# Mutating a nanobody against a ParB/Sulfiredoxin domain protein

The target is a ParB/Sulfiredoxin domain-containing protein from Glycomycetaceae.

Target sequence: MTDYIEQWFYDITPVRRLPTPDELERPDCMVRGISGLRRAWRQRRPTGPKLCCWYHDGSWEDASQIAIGLVEEVTTAGHSGEDLIDAMRDAVRGRGLLGWTDKAVRSLLVGGEPICIGSTADWNNGERYYVGGRHRALAMMQQGVRRTVTMRLELLDSDTGDLIRD

Starting nanobody, numbered sequentially: QVQLQESGGGLVQPGGSLRLSCAASGSTISKYTSGWYRQAPGKQRELVAAIWIVGFAFYADSVKGRFTISRDNAKNTVYLQMNSLKPEDTAVYYCTALDRLTKEHYWGQGTQVTVSS

Backbone model:
Amino acid sequence: MTDYIEQWFYDITPVRRLPTPDELERPDCMVRGISGLRRAWRQRRPTGPKLCCWYHDGSWEDASQIAIGLVEEVTTAGHSGEDLIDAMRDAVRGRGLLGWTDKAVRSLLVGGEPICIGSTADWNNGERYYVGGRHRALAMMQQGVRRTVTMRLELLDSDTGDLIRD
Amino acid sequence: QVQLQESGGGLVQPGGSLRLSCAASGSTISKYTSGWYRQAPGKQRELVAAIWIVGFAFYADSVKGRFTISRDNAKNTVYLQMNSLKPEDTAVYYCTALDRLTKEHYWGQGTQVTVSS
């Protein structure tokens, strides 16, 4: 039997603290590496590319603000543990969001691939990496989003339920 | 202490598929974060895919959409389904298990995958 269990938590995270996403083969509109981000900032394009792919079809600032509000609502109501994700799913449904905004908010909160930063201490000695959400994080950086929701997977003692920290 | 045994490697043409299996013994595989690394000649070992205890999966960008990691707890086995294989996927593939509490890594002996026409 496992001596510990894993459990998801939501964080409200400044986008500037996220690692710069690696250069990736992407739709032409995605900026590759830091040079593209610096060029966009110098050209004063606060919203970045528009209407060229799903990642640029809407406002990540709007989606992030909605997601932040939902995290605050669900955690203030006292939800935690396994109940947390189900409560979040219900809260998102209750907002009646439509179109791109609905998809974007769900992708941050209740989708199968949240924005999640691991460390290579799990695998490769300390370097941070995207477990999920690299494209969304890049779009947020291009759009100048200040804060968003990320998720982390923490260890809890299987007997006591206490959070296990290094 | 968990022991890991890979199988399913081999020679395949570009565009083909293989399924790697990693049978665990000595411990229950669901106790670990499991994964697959690969190492091509002259290159550093790279993480290809991982599956956490809760079932959340990670994929390297180079394989996302083509590879699928899964776990069968009843068979004590982790799988890597590799589709649309490319010559660049040629490597020795290693099954791994990580105890996230102790930070101990366990490794299989590796299985060769060769993608060539």

All structures and effects on binding here are computed, not measured.

## Step 1: F56L

Basically, F56L pushes predicted binding sharply downward. Phe56, in the binder's CDR2, rests against target Trp8, Pro114 and Val131, and the leucine variant cannot be placed reliably. Leucine is still hydrophobic, so this patch seems to prefer a broad, flat ring.

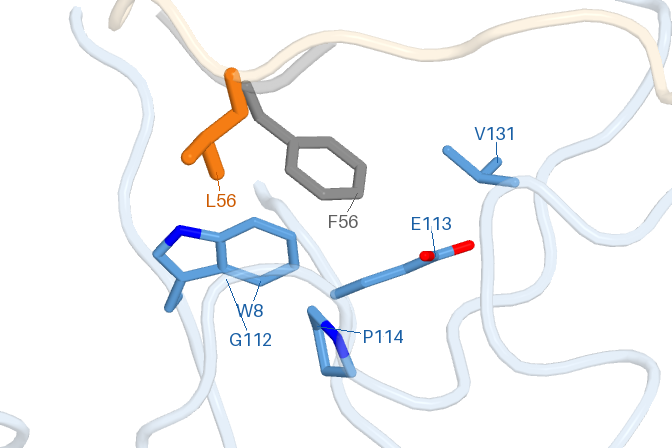
F56L near target Trp8, Pro114 and Val131, overlaid on the earlier pose, with the old side chain gray, the new one orange and target residues blue. Dashes in these pictures mark polar contacts in a single prediction; the description keeps to bonds found in a majority of the models.

## Step 2: W52P and K103R

The computed verdict on W52P with K103R is reduced binding. Binder Trp52 in CDR2 covers target Glu6, Val131 and Leu153, while Lys103 in CDR3 pairs with target Asp166. Arginine keeps the charge, making proline the likelier culprit, but the new pose is uncertain and neither mutation is tested alone.

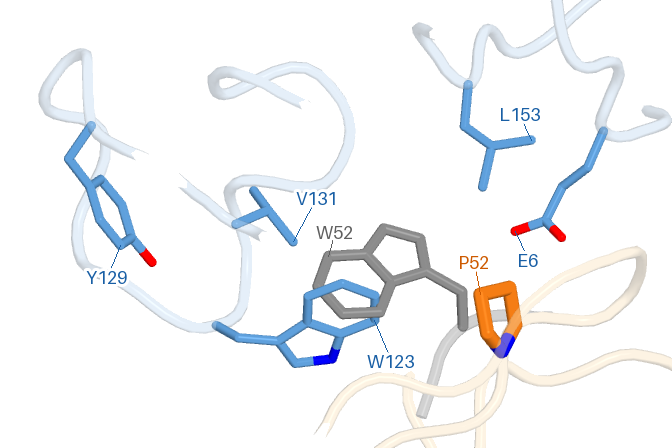
W52P beside target Glu6, Val131 and Leu153.

## Step 3: F56D and L98K

F56D with L98K is predicted to leave the binder holding the target far less tightly. No clear pose emerges. Both mutations put charge where nonpolar side chains met the target: Phe56 at target Trp8, and CDR3's Leu98 at target Asp122 and Trp123. Burying either charge could be costly.

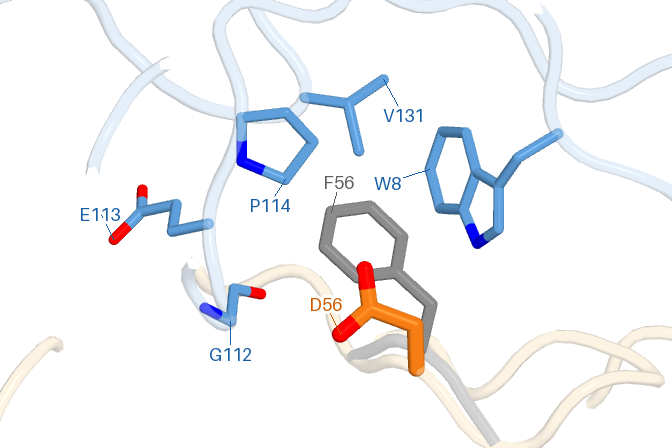
F56D, overlaid on the earlier pose, near target Trp8, Pro114 and Val131.

## Step 4: S30P and H105N

Our model estimates that S30P with H105N greatly diminishes binding. Ser30 in CDR1 has no steady partner, whereas His105 in CDR3 leans on target Trp123. Proline may distort the loop, or asparagine may cover the tryptophan poorly; without a dependable pose, both remain guesses.

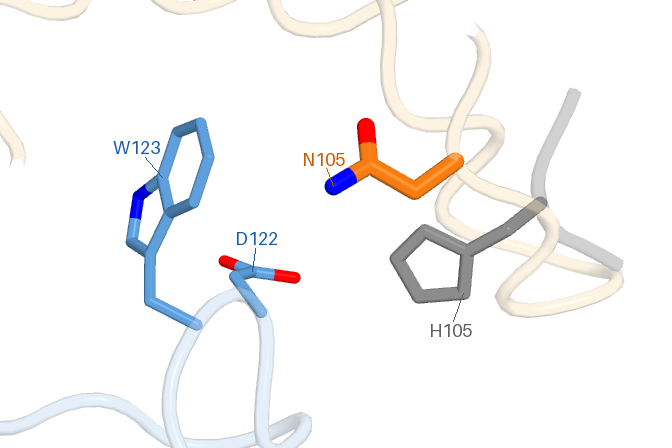
H105N beside target Asp122 and Trp123.

## Step 5: D99W

With D99W in place, predicted binding falls steeply. Asp99 in CDR3 only grazes target Tyr4, and the variant has no settled placement. With so little contact to lose, the old interactions don't explain the drop.

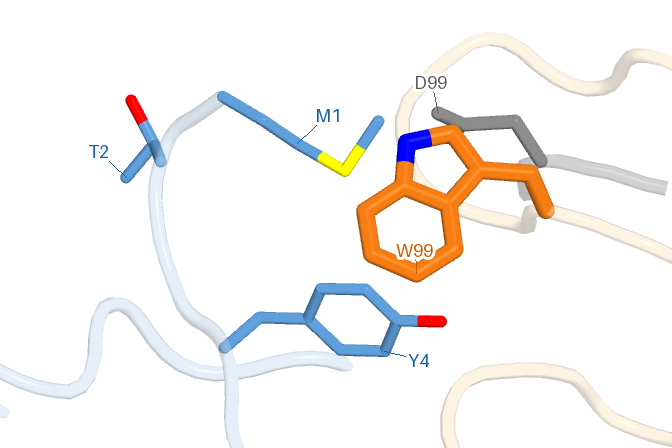
D99W near target Met1, Thr2 and Tyr4.

## Step 6: T96S and R100K

Introduced into the running best, T96S and R100K produce a large loss in predicted binding. In CDR3, Thr96 hardly reaches target Trp123. Arg100, however, forms salt bridges with target Glu6 and Asp122, hydrogen-bonds to Tyr4 and the Leu153 backbone, and lies against Leu155. The new pose is unresolved, but lysine plausibly cannot reproduce the network of arginine's forked tip.

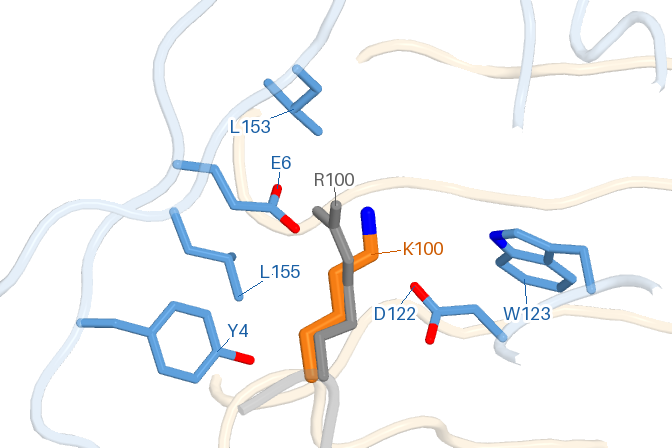
R100K among target Tyr4, Glu6, Asp122 and Leu153.

## Step 7: F58H

Basically, F58H pushes modelled binding far downward. Phe58 in CDR2 sits against target Tyr129 and Val131. The histidine variant finds no convincing fit, perhaps because its smaller, more polar ring covers this surface poorly.

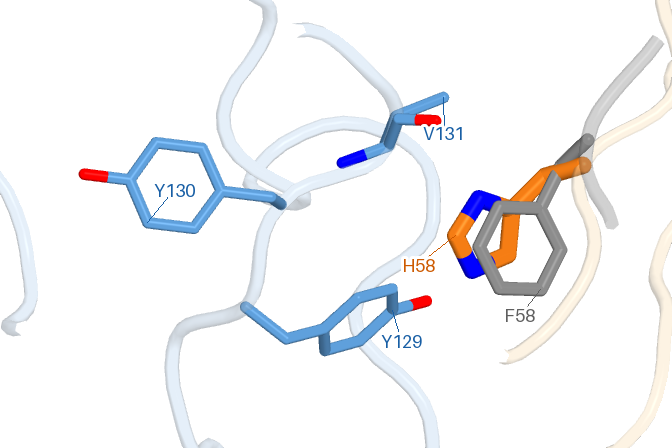
F58H beside target Tyr129 and Val131.

## Step 8: G35D and L98F

The predicted verdict on G35D with L98F is greatly reduced binding. Gly35 in CDR1 just brushes target Trp123, which binder Leu98 also contacts. A buried carboxylate or a bulkier ring could disturb the tryptophan's seat, though the variant's geometry is too uncertain to tell.

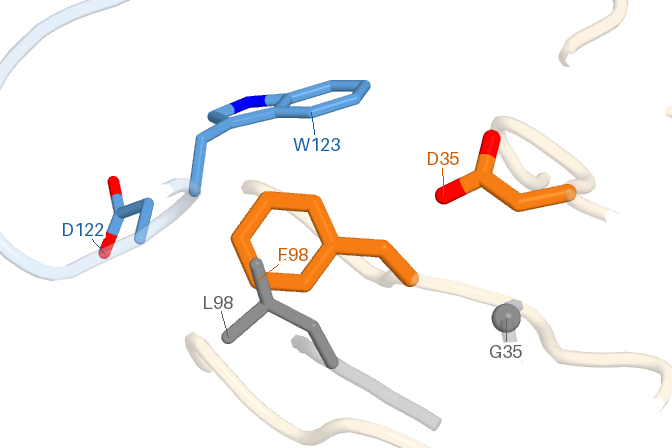
L98F and G35D around target Asp122 and Trp123.

## Step 9: V54T and R100T

V54T with R100T is expected to leave the binder gripping much less tightly. Val54 in CDR2 contacts target Glu6 and Leu153, and threonine adds polarity there. At binder position 100, threonine lacks the reach and charge for arginine's salt bridges. Either could matter, and no reliable complex emerges.

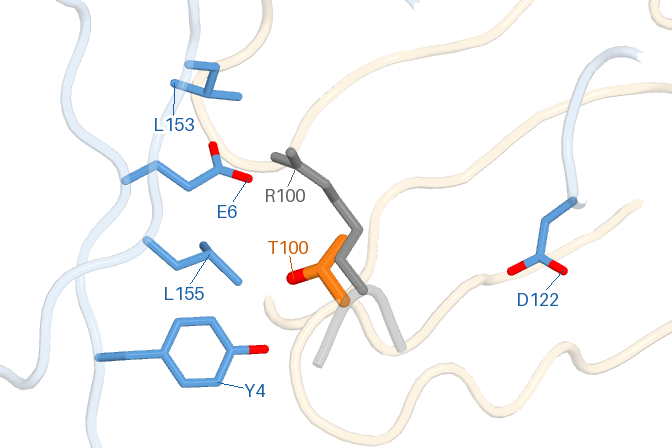
R100T among target Glu6, Asp122 and Leu153.

## Step 10: F58G and D99S

Our model estimates that F58G with D99S diminishes binding severely. Glycine removes the ring facing target Tyr129 and Val131, while serine replaces an aspartate with little target contact. The pose is undetermined, but step 7 makes the missing ring a reasonable suspect.

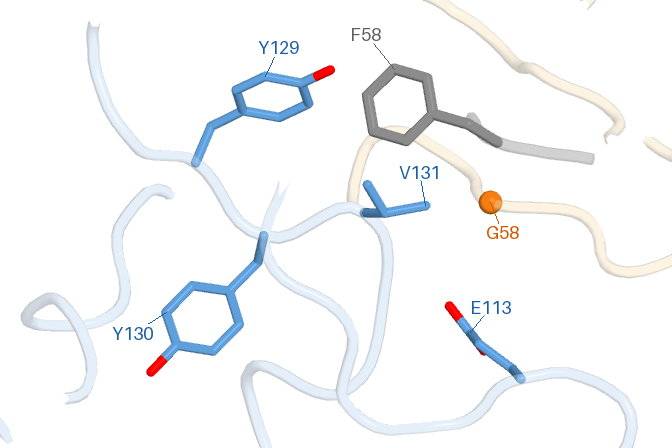
F58G near target Tyr129 and Val131.

## Step 11: F58Y

With F58Y in place, predicted binding rises, and this variant replaces the starting design as the running best. Binder Tyr58 keeps contact with target Val131 but loses Tyr129. In the framework, Asp61 trades its salt bridge with target Arg134 for a hydrogen bond to the target's Glu25 backbone. Retaining a six-membered ring probably preserves the fit, although these contacts don't clearly explain the gain.

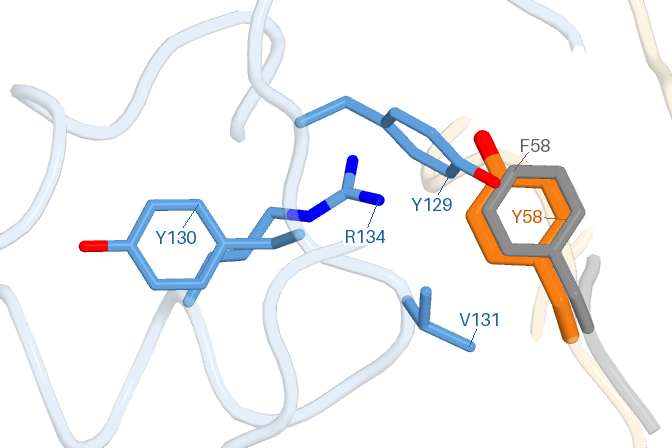
F58Y near target Tyr129, Val131 and Arg134.

## Step 12: I53M and D99W

Introduced into the running best, I53M and D99W produce a gain in predicted binding, and both are carried forward. Met53 in CDR2 keeps the contacts with target Tyr4 and Glu6, including the backbone hydrogen bond to Glu6, and also reaches Ile5. Binder Trp99 now lies against target Tyr4, and binder Asp61 regains its salt bridge with target Arg134.

A longer, flexible side chain and a large ring may together cover this target strand better. D99W alone fares badly in step 5, so its effect apparently depends on Met53, Tyr58 or both.

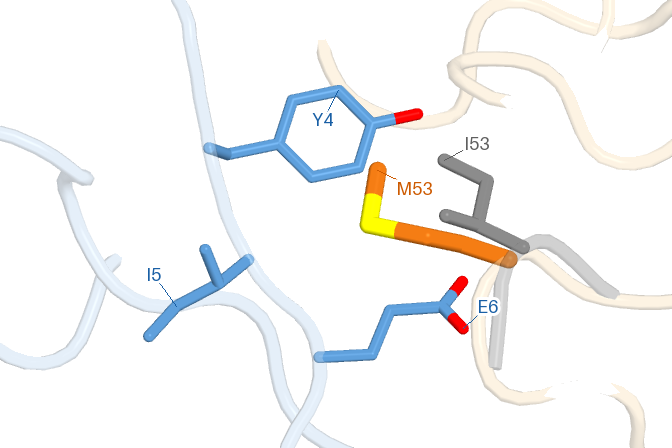
I53M along target Tyr4, Ile5 and Glu6.

## Step 13: Y58W and L101E

Basically, Y58W with L101E pushes computed binding steeply downward. There is no trustworthy pose, but tryptophan may be too bulky beside target Val131. In CDR3, glutamate replaces a leucine touching target Tyr4 and Ile164, bringing negative charge toward an already acidic region.

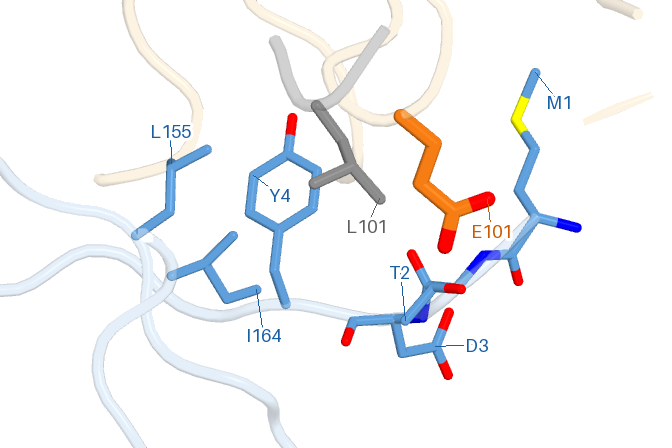
L101E, overlaid on the earlier pose, near target Asp3, Tyr4 and Ile164.

## Step 14: M53T

The modelled verdict on M53T is much weaker binding. Binder Met53 runs along target Tyr4, Ile5 and Glu6, whereas the threonine variant cannot be positioned with confidence. Isoleucine is also branched near the backbone and does fit, so threonine's smaller size and polarity are the likelier problems.

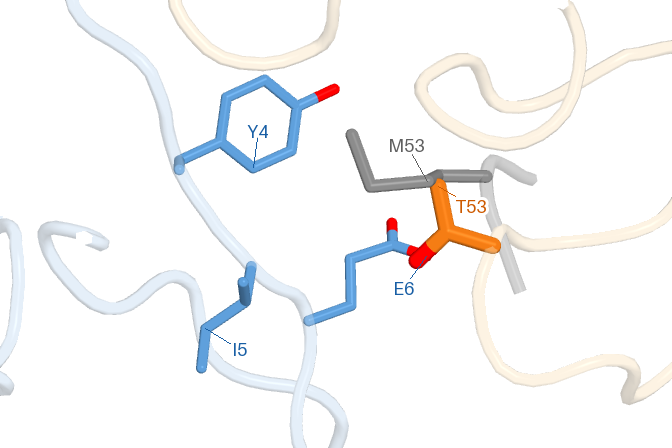
M53T beside target Tyr4, Ile5 and Glu6.

## Step 15: W52N and M53R

W52N with M53R is predicted to leave the binder attached far more loosely. Two neighbouring hydrophobic CDR2 residues become polar, and the complex is poorly defined. Arginine might look like a partner for target Glu6, but lost packing along that strand may outweigh any attraction.

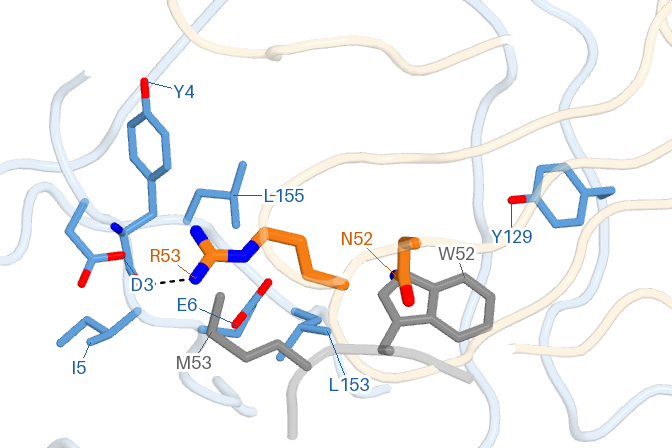
M53R and W52N near target Tyr4, Ile5, Glu6 and Leu153.

## Step 16: F56L and W99D

Our model estimates that F56L with W99D diminishes binding. Binder Leu56 still meets target Trp8 and Val131 but loses the Glu113 contact that Phe56 makes in the running best. Binder Asp99 only skims target Tyr4. Both smaller side chains cover less surface, and a new contact between binder Val54 and target Trp8 apparently doesn't compensate.

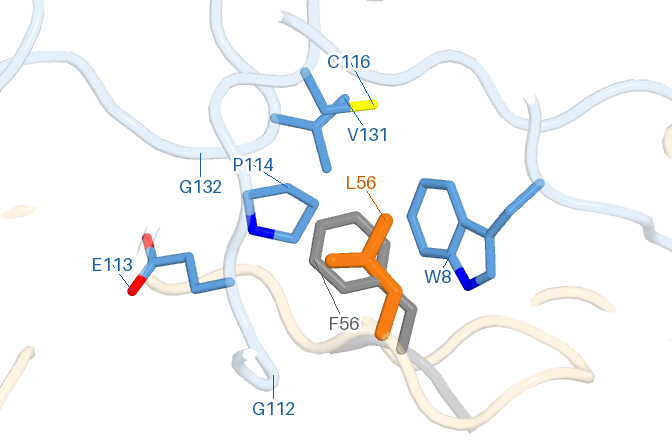
F56L among target Trp8, Glu113 and Val131.

## Step 17: L101R and H105Q

With L101R and H105Q in place, predicted binding rises, and both are kept. Binder Arg101 preserves the contacts with target Tyr4 and Ile164, adds Thr2, hydrogen-bonds to the Asp3 backbone and forms a salt bridge with Asp157. Binder Gln105 gives up histidine's hydrogen bond to the target's Asp122 backbone and scarcely meets Trp123.

Arginine plausibly drives the gain, its stem standing in for leucine while its tip reaches polar partners, but no variant separates the two mutations.

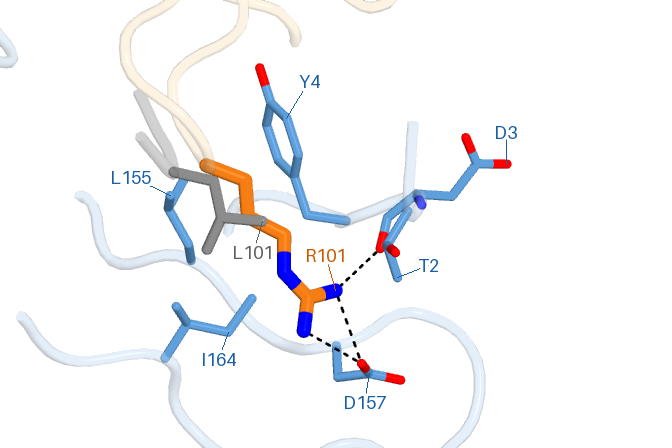
L101R among target Asp3, Tyr4, Asp157 and Ile164.

## What this target wants from a binder

The best design comes from step 17 and carries I53M, F58Y, D99W, L101R and H105Q. Its predicted binding is far better than the starting nanobody's, with moderate confidence in the modelled interface.

Final sequence: QVQLQESGGGLVQPGGSLRLSCAASGSTISKYTSGWYRQAPGKQRELVAAIWMVGFAYYADSVKGRFTISRDNAKNTVYLQMNSLKPEDTAVYYCTALWRRTKEQYWGQGTQVTVSS

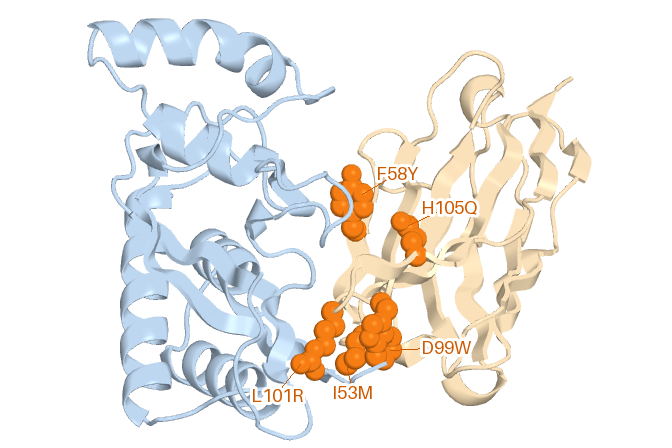
The final complex, with the target pale blue, the binder pale orange and side chains that differ from the start as orange spheres.

The predictions favor a largely hydrophobic CDR2 across the target's strands. That means Trp52 and Val54 against target Glu6 and Leu153, Met53 along target Tyr4 to Glu6, Phe56 at target Trp8, and a six-membered ring, preferably tyrosine, at position 58. Target Trp123 sits among binder Thr33, Tyr37, Leu47, Ala50, Thr96 and Leu98.

In CDR3, they favor long, positive side chains facing acids: binder Arg100, Arg101 and Lys103 pair with target Glu6, Asp157 and Asp166, respectively. Binder Trp99 covers the target's N-terminus, but appears in improved designs only alongside Met53 and Tyr58.

They disfavor shrinking the CDR2 rings or putting a short, polar residue at position 53. Paired mutations also suggest, less directly, avoiding replacement of Arg100, an acid at position 101, and added charge or bulk around target Trp123.